A binder at this site on the UPF0175 family protein from a Chloroflexota bacterium faced a mixed chemical problem: one helix presented a tryptophan and aliphatic side chains among charged ones, beside a short loop and a further polar patch. All structures and binding outcomes described here were computed, and none was measured.

Target sequence: MIEQWQLNQVVKLSQQQPDLVSRAFDDFFHAHNDLWYAVVVGAYLDREINLGRAAELLGLSRAELQKRFATQGIPLRLGAQDIQDARAELQAIESWRQL

Starting antibody Fv: VH: QVQLQQPGAELVKPGTSMKLSCKASGYTFTDYPMHWVKQRPGQGLEWIGMINPDTGKTKYNENFKSKATLTVDKSSSTAYMQFSSLTSEDSAVYYCVRLLLSSGTGIIALDYWGQGTTLTVSS VL: DIVLTQSPASLAVSLGQRATISCRASESAILSGVNLLHWYQQKPGQPPKLLIFRASLLASGIPVRFSGSGSRTDFTLTINPVEADDVATYYCHQLARLPTTFGSGTKLEIK

Predicted structure:
Amino acid sequence: MIEQWQLNQVVKLSQQQPDLVSRAFDDFFHAHNDLWYAVVVGAYLDREINLGRAAELLGLSRAELQKRFATQGIPLRLGAQDIQDARAELQAIESWRQL
Amino acid sequence: QVQLQQPGAELVKPGTSMKLSCKASGYTFTDYPMHWVKQRPGQGLEWIGMINPDTGKTKYNENFKSKATLTVDKSSSTAYMQFSSLTSEDSAVYYCVRLLLSSGTGIIALDYWGQGTTLTVSS
Amino acid sequence: DIVLTQSPASLAVSLGQRATISCRASESAILSGVNLLHWYQQKPGQPPKLLIFRASLLASGIPVRFSGSGSRTDFTLTINPVEADDVATYYCHQLARLPTTFGSGTKLEIK
């Protein structure tokens, strides 16, 4: 069972030794992809990150994550940044098609 | 199921012209640009140019403008690269590569590569 | 032209450990607000295979032990944990500007 003092010390250590903590988190979440997914979805639901950022963190396209959310019953939330990201994607595609 | 079929090897003499083929299947040929890439043995990847198979419009790397001509045959879903006056410097593996442009998946990348044609220019 | 500088040129990593490969672009690899920096794996006698597109998105069928990060000019490919099947040369590639260009490659070996 994780205790609050353990989490508090990890937060403190992340400020004092950021490379150590960052590397350990990367290794941990690479080994525990289901947990990584849950953390990212939780951050999205808590409005800490938008849909586009959640997709990027999971290595998925926005469309693929939307499909998973629909299957899982997770509510889709689109803000101004999500719309701008979708427009940027289409503009990049069109730039290559016009060549 | 996407396939880009290229001949495995071609042996030709210096000074000749040669046309390399790339036959596409498993997708709508005219939907996506076709790119060509050169790789000399033990060396990196060098972009030659691209063709829009719907319009026939091309873009070339300046280093290849006088060497290569890109064309397509829509009816056979085949892209071609023709060399002018081959030299030993043209010996390399040549790849055709599809540029996938997909809003559904968000892919904007050279996603499918042919197996490559090993061109040897030798007397 | 955008020059892509990869480091290191070669890398030896023990099985189960982490490999980190960097790619630095001489100019921004952004087109219309999208990072068009991609990573490829190439094994001897095979064409390059797309691993990561748009800096951080996994191509179909690529295991999650491959990941990418970065934006604009500084990009990283991470392989964690490294497996024997990962012995290959890795290339970054930018699609933001013509001529589209590749990095010089990083050869990964097992120690």
């Amino acid at each position: 069972m994780i205790e609050q003092w353990q989490l508090n010390q990890v937060v403190k250590l992340s400020q004092q030794q950021p490379d150590l903590v960052s590397r350990a988190f990367d290794d941990f979440f690479h080994a525990h992809n289901d947990l990584w997914y849950a953390v990212v979805v939780g951050a999205y639901l808590d409005r800490e990150i938008n849909l586009g950022r959640a997709a990027e963190l999971l290595g998925l396209s926005r469309a693929e994550l939307q499909k998973r959310f629909a299957t899982q019953g997770i509510p889709l939330r689109l803000g101004a940044q999500d719309i701008q990201d979708a427009r940027a994607e289409l503009q990049a595609i069109e730039s290559w098609r016009q060549l | 199921q996407v396939q880009l079929q290229q001949p495995g090897a071609e042996l030709v003499k210096p000074g000749t012209s040669m046309k390399l083929s790339c036959k596409a299947s498993g997708y709508t040929f005219t939907d996506y640009p076709m790119h060509w890439v050169k790789q000399r043995p033990g060396q990196g990847l060098e972009w030659i140019g691209m063709i829009n198979p719907d319009t026939g419009k091309t873009k070339y790397n300046e280093n290849f403008k006088s060497k290569a001509t890109l064309t397509v045959d829509k009816s056979s879903s085949t892209a071609y690269m023709q060399f002018s006056s081959l030299t030993s410097e043209d010996s390399a593996v040549y790849y055709c590569v599809r540029l996938l442009l997909s809003s559904g998946t968000g892919i904007i990348a050279l996603d499918y590569w042919g197996q490559g044609t090993t061109l040897t220019v030798s007397s | 032209d955008i020059v892509l500088t990869q480091s290191p040129a070669s890398l030896a990593v023990s099985l189960g450990q982490r490999a980190t490969i960097s790619c630095r672009a001489s100019e921004s690899a952004i087109l219309s607000g999208v990072n068009l920096l991609h990573w490829y794996q190439q094994k001897p006698g095979q064409p390059p295979k797309l691993l990561i597109f748009r800096a951080s998105l996994l191509a179909s069928g690529i295991p999650v032990r491959f990941s990418g990060s970065g934006s604009r000019t500084d990009f990283t490919l991470t392989i964690n944990p490294v497996e024997a099947d990962d012995v290959a040369t890795y290339y970054c590639h930018q699609l933001a500007r013509l001529p589209t260009t590749f990095g010089s490659g990083t050869k990964l070996e097992i120690k």

Binder residues are marked HC (heavy chain) or LC (light chain) and numbered sequentially along each; unmarked residues belong to the target. Initially, both chains surrounded Trp96, the second LC loop lay along Gly59 and Leu60, and the LC framework reached Asp26, Asp27 and His30. Each variant was made from, and compared with, the best design so far, called the current lead.

With HC Asn52→Glu and LC Arg54→Lys in place, predicted binding fell. HC Asn52 had only grazed Arg97 and Leu99, whereas LC Arg54 had formed a salt bridge with Glu89. Lysine keeps the charge but has less reach. The variant could not be placed reliably, however, and neither edit could be singled out.

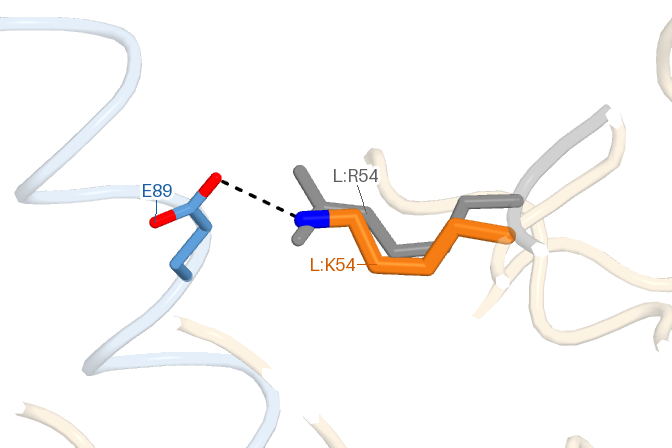
LC Arg54→Lys near Glu89, with the old side chain gray, the new one orange and the target blue. In every panel, a dashed line is a polar contact in that particular model; a bond that most other predictions lack is treated as absent in the text.

When HC Tyr32→Trp, HC Leu101→Tyr and HC Ile108→His were introduced, modelled binding weakened sharply. HC Tyr32 had been peripheral, but HC Leu101 had rested against Trp96 and Arg97, and HC Ile108 against Ile93. No dependable pose emerged; rings may have fitted poorly where aliphatic side chains had sat.

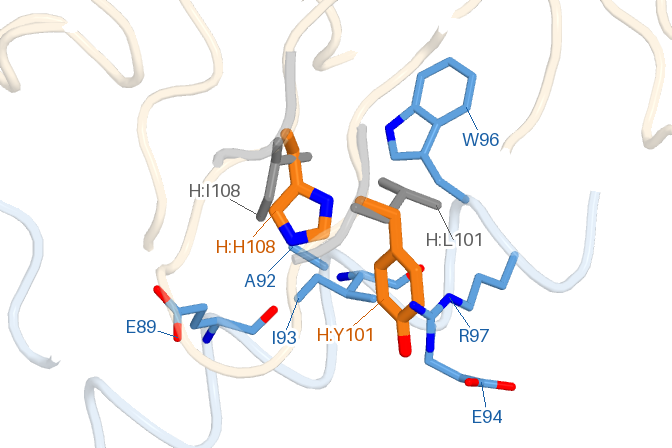
HC Leu101→Tyr and HC Ile108→His, overlaid on the earlier pose near Ile93, Trp96 and Arg97.

The LC Leu58→Arg variant, modelled with the target, seemed a stronger binder and became the current lead. It kept the backbone hydrogen bond to Gly59 and added a bond to the backbone of target Leu58, plausibly because arginine offers donors that leucine lacks. Elsewhere, HC Asn52 gained a hydrogen bond to the Leu99 backbone.

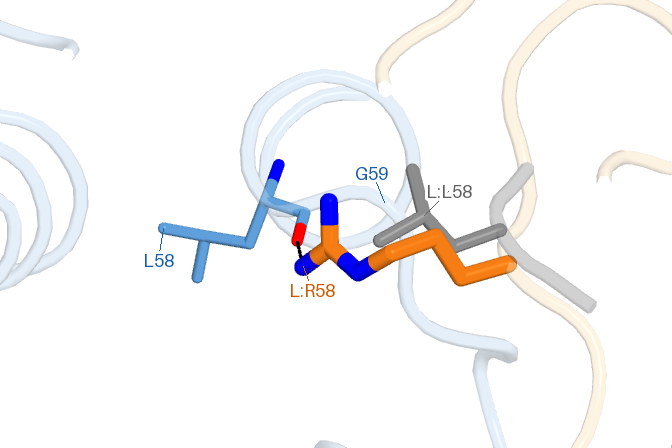
LC Leu58→Arg beside target Leu58 and Gly59.

Against the target, the HC Thr105→Tyr variant was predicted to perform on par with the current lead. Threonine had just brushed Ser61; the longer tyrosine reached Ala63 and hydrogen-bonded to Lys67. HC Asn52 lost its bond to Leu99, perhaps offsetting the gain, and the edit was not kept.

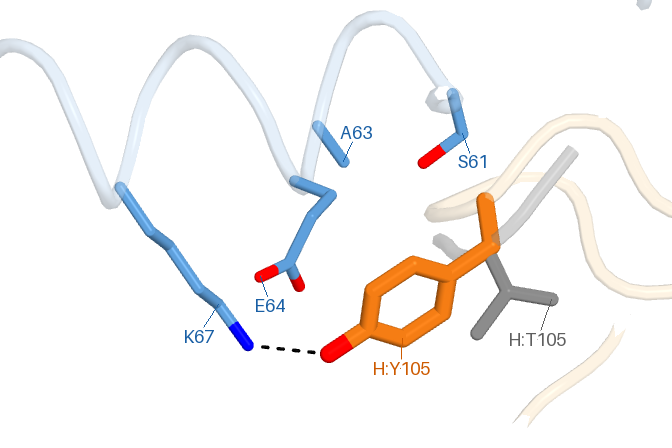
HC Thr105→Tyr with Ser61, Ala63, Glu64 and Lys67.

Incorporating HC Thr105→Tyr and LC Leu31→Met did not appreciably alter computed affinity. Tyrosine again met Ala63, and the flexible methionine settled against Trp96, which leucine had scarcely reached. Meanwhile, LC Val34 lost contact with Ala92. The current lead stood.

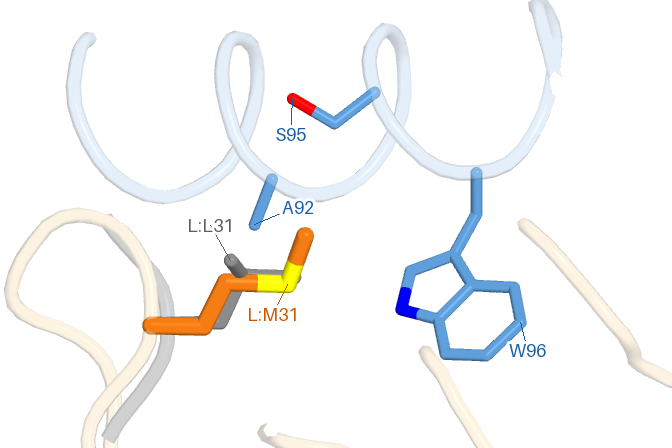
LC Leu31→Met with Ala92, Ser95 and Trp96.

With HC Gly106→Asn and LC Arg58→Leu in place, predicted binding fell steeply. Asparagine added packing against Glu89, while the reversion removed the hydrogen bond to the backbone of target Leu58. The drop agreed with arginine's earlier benefit, although asparagine may also have carried a cost.

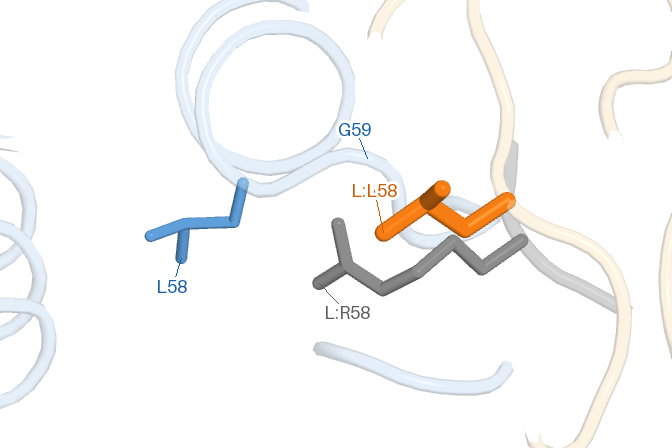
LC Arg58→Leu beside target Leu58 and Gly59.

When HC Asn52→Arg was introduced, modelled binding was essentially unchanged. Asparagine had hydrogen-bonded to the backbones of Arg97 and Leu99. Arginine kept the first bond and exchanged the second for packing against Leu99, apparently an even trade, and was not adopted.

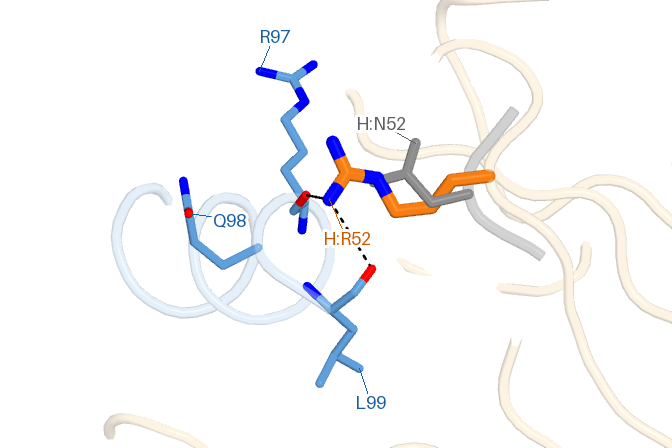
HC Asn52→Arg with Arg97, Gln98 and Leu99.

The LC Ser56→Val variant, modelled in the complex, seemed no different as a binder. Serine had sat at the fringe of Glu56 and Gly59. Valine made closer contact with Glu56, but a nonpolar group probably had little to gain against an acid. Serine stayed.

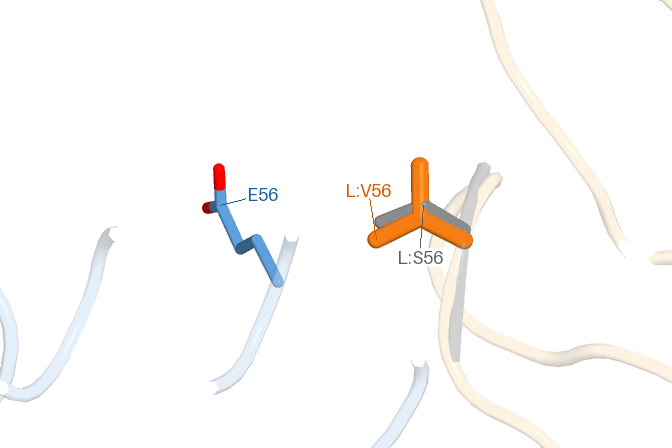
LC Ser56→Val beside Glu56.

Against the target, the HC His35→Leu variant performed worse than the current lead in the prediction. Histidine had lain against Trp96, whereas leucine found no lasting contact, and HC Asn52 lost its bond to Leu99. A flat ring may have suited this side of the tryptophan better than a branched chain.

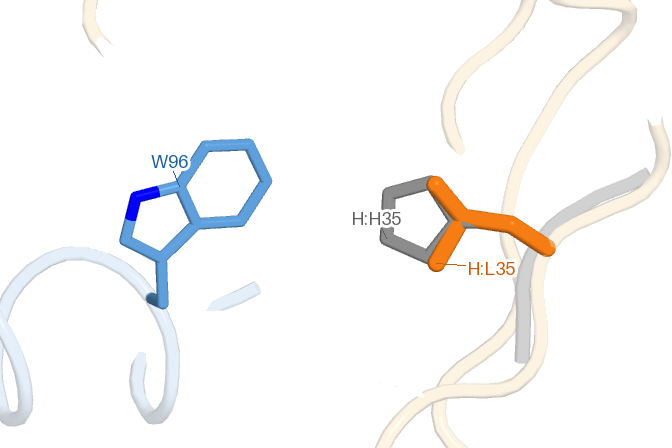
HC His35→Leu beside Trp96.

Incorporating LC Arg54→Glu, LC Leu57→Ser and LC Leu95→Tyr greatly reduced predicted affinity. The original residues had supplied, respectively, the Glu89 salt bridge, contact with Gly59, and both packing and a backbone hydrogen bond to Trp96. Repulsion between glutamates was plausible, but with three edits and no trustworthy pose the cause remained open.

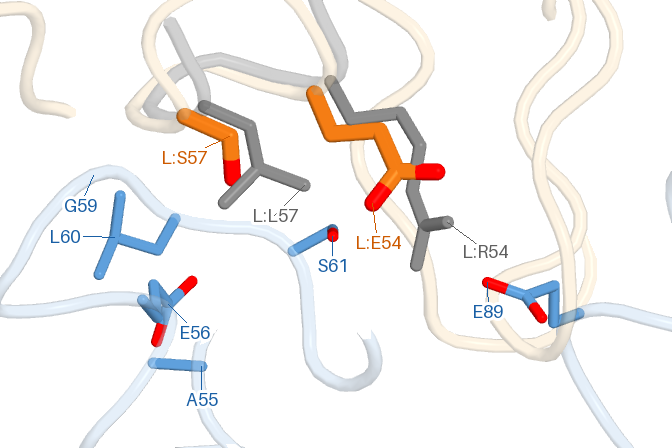
LC Leu57→Ser and LC Arg54→Glu, overlaid on the earlier pose near Gly59, Leu60 and Glu89.

With HC Asp31→Asn, HC Leu101→Ile and LC Leu95→Tyr in place, computed binding fell heavily, and the pose was uncertain. HC Asp31 had hardly reached Arg97, but both leucines had pressed against Trp96 and made backbone hydrogen bonds to its helix. Altered branching or added bulk may have disturbed that fit.

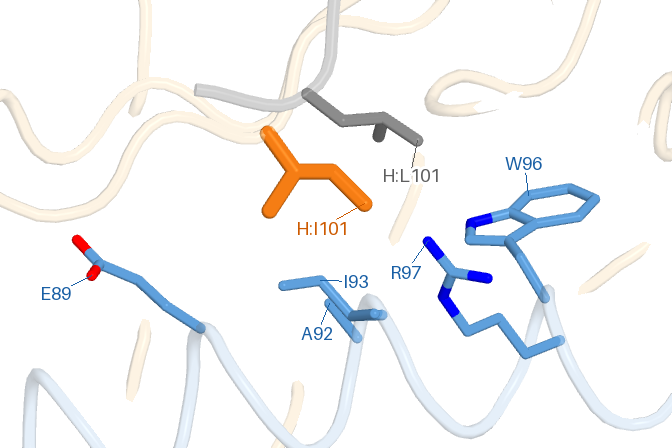
HC Leu101→Ile near Ile93, Trp96 and Arg97.

When HC Asn52→Arg, HC Thr105→Tyr and HC Gly106→Ser were introduced, predicted binding improved, and all three were carried forward. Arginine now kept both bonds to the target backbone while lying against Leu99. Tyrosine met Ala63, Glu64 and Lys67, and serine hydrogen-bonded to Glu89, which glycine had only skimmed. The first two edits had been neutral alone, suggesting that serine or the combination mattered, but serine was never tested separately.

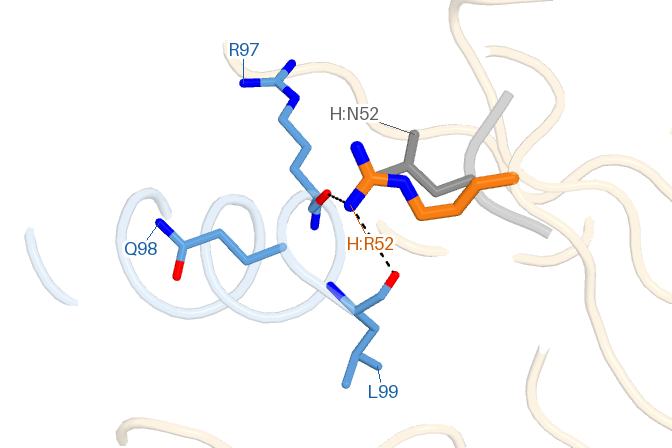
HC Asn52→Arg with Arg97, Gln98 and Leu99.

The variant with LC Leu31→Met and LC Leu57→Val seemed a stronger binder in the model and became the current lead. Methionine retained Ala92 and added Trp96, while the smaller valine held Leu60 and Ser61 but released Gly59. Fuller coverage of the tryptophan may have helped, yet methionine had brought no gain in its earlier pairing, so neither edit could be credited alone.

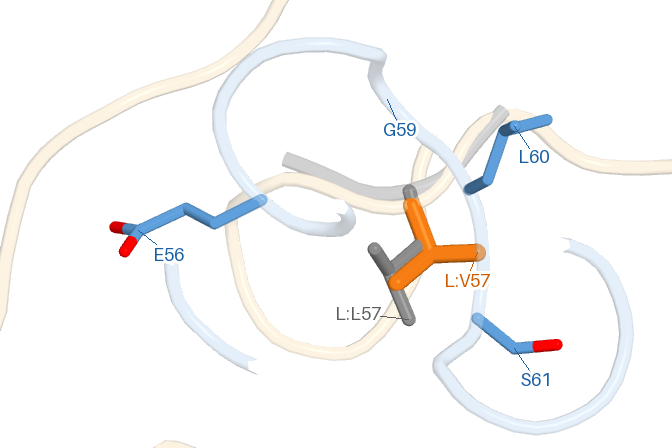
LC Leu57→Val with Glu56, Gly59, Leu60 and Ser61.

Against the target, the LC Ser56→Asp variant was predicted to perform far worse than the current lead. Serine had lightly touched Glu56, Gly59 and Leu60, and aspartate yielded no reliable pose. Since valine had been tolerated here, repulsion from Glu56 seemed a likelier cause than size.

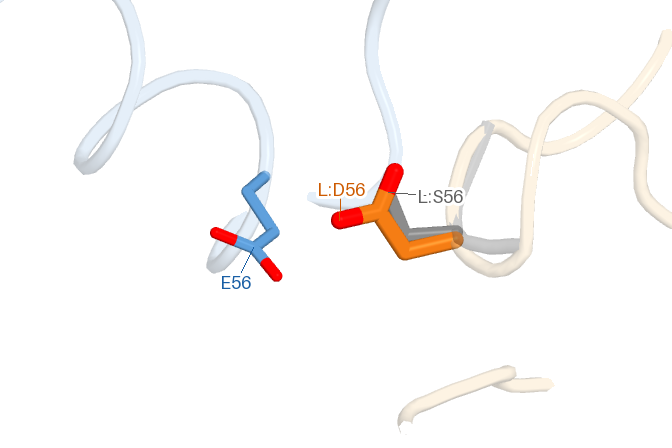
LC Ser56→Asp, overlaid on the earlier pose beside Glu56.

Incorporating LC Met31→Tyr and LC Val34→His sharply reduced computed affinity. The old side chains had together covered Ala88, Glu89, Ala92 and Trp96. The rings added hydrogen bonds to Ser95 and the Glu89 backbone, but packing was lost between HC His35 and Trp96, HC Ser106 and Glu89, and LC Ser32 and Gln91. Their bulk may have nudged the helix out of its seat.

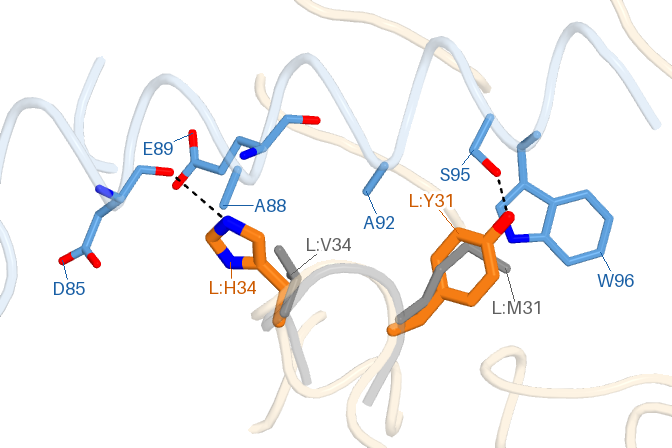
LC Val34→His and LC Met31→Tyr near Glu89, Ala92, Ser95 and Trp96.

With HC Arg52→Lys, HC Ser103→Asp and LC Ser56→Asn in place, predicted binding fell. Lysine preserved arginine's contacts and added a bond to the Leu99 backbone, and asparagine leaned against Glu56. Aspartate made no stable contact where serine had grazed Leu90, Ile93 and Arg97, and HC Ile108 lost Trp96. These mixed changes did not clearly explain the result.

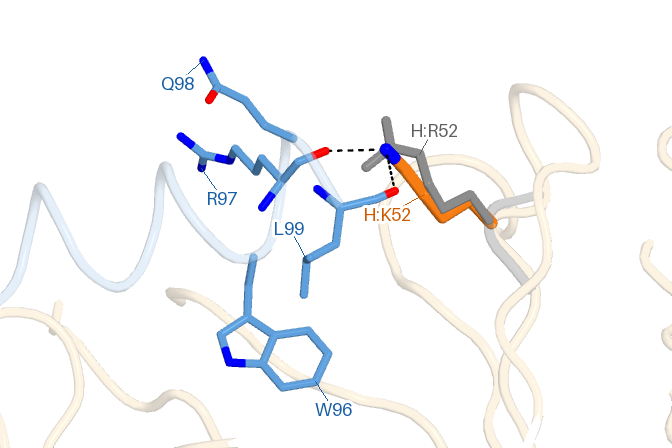
HC Arg52→Lys with Trp96, Arg97, Gln98 and Leu99.

The best design overall carried HC Asn52→Arg, HC Thr105→Tyr, HC Gly106→Ser, LC Leu31→Met, LC Leu57→Val and LC Leu58→Arg. It was predicted to bind far better than the start, with moderate confidence in its modelled interface.

Final sequence: VH: QVQLQQPGAELVKPGTSMKLSCKASGYTFTDYPMHWVKQRPGQGLEWIGMIRPDTGKTKYNENFKSKATLTVDKSSSTAYMQFSSLTSEDSAVYYCVRLLLSSGYSIIALDYWGQGTTLTVSS VL: DIVLTQSPASLAVSLGQRATISCRASESAIMSGVNLLHWYQQKPGQPPKLLIFRASVRASGIPVRFSGSGSRTDFTLTINPVEADDVATYYCHQLARLPTTFGSGTKLEIK

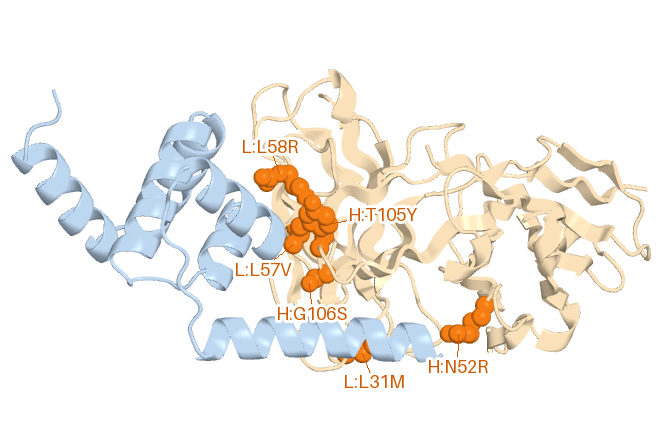
The final complex, with the target pale blue, the binder pale orange and the changed side chains as orange spheres.

Overall, the predictions favored a snug, largely aliphatic pocket for Trp96, formed by HC Met50, HC Leu99, HC Leu101, HC Ile108, LC Met31, LC Leu95 and LC Leu98 and completed by the ring of HC His35. Compact side chains served beside it, with LC Val34 against the helix and LC Val57 against the loop.

Around that core, they favored hydrogen-bond donors: LC Arg58 and HC Arg52 toward the target backbone, and HC Ser106 alongside the positive LC Arg54 at Glu89. HC Tyr105 was retained but showed no steady contact in the final model. Framework residues LC Arg18 and LC Asn80 engaged Asp26 and Asp27, though no edit tested them.

The clearest things to avoid were an acid at LC position 56, next to Glu56, and leucine in place of HC His35. On the weaker evidence of combined edits, the predictions also disfavored replacing LC Arg54 or crowding the Trp96 helix with new rings, even when those rings brought extra hydrogen bonds.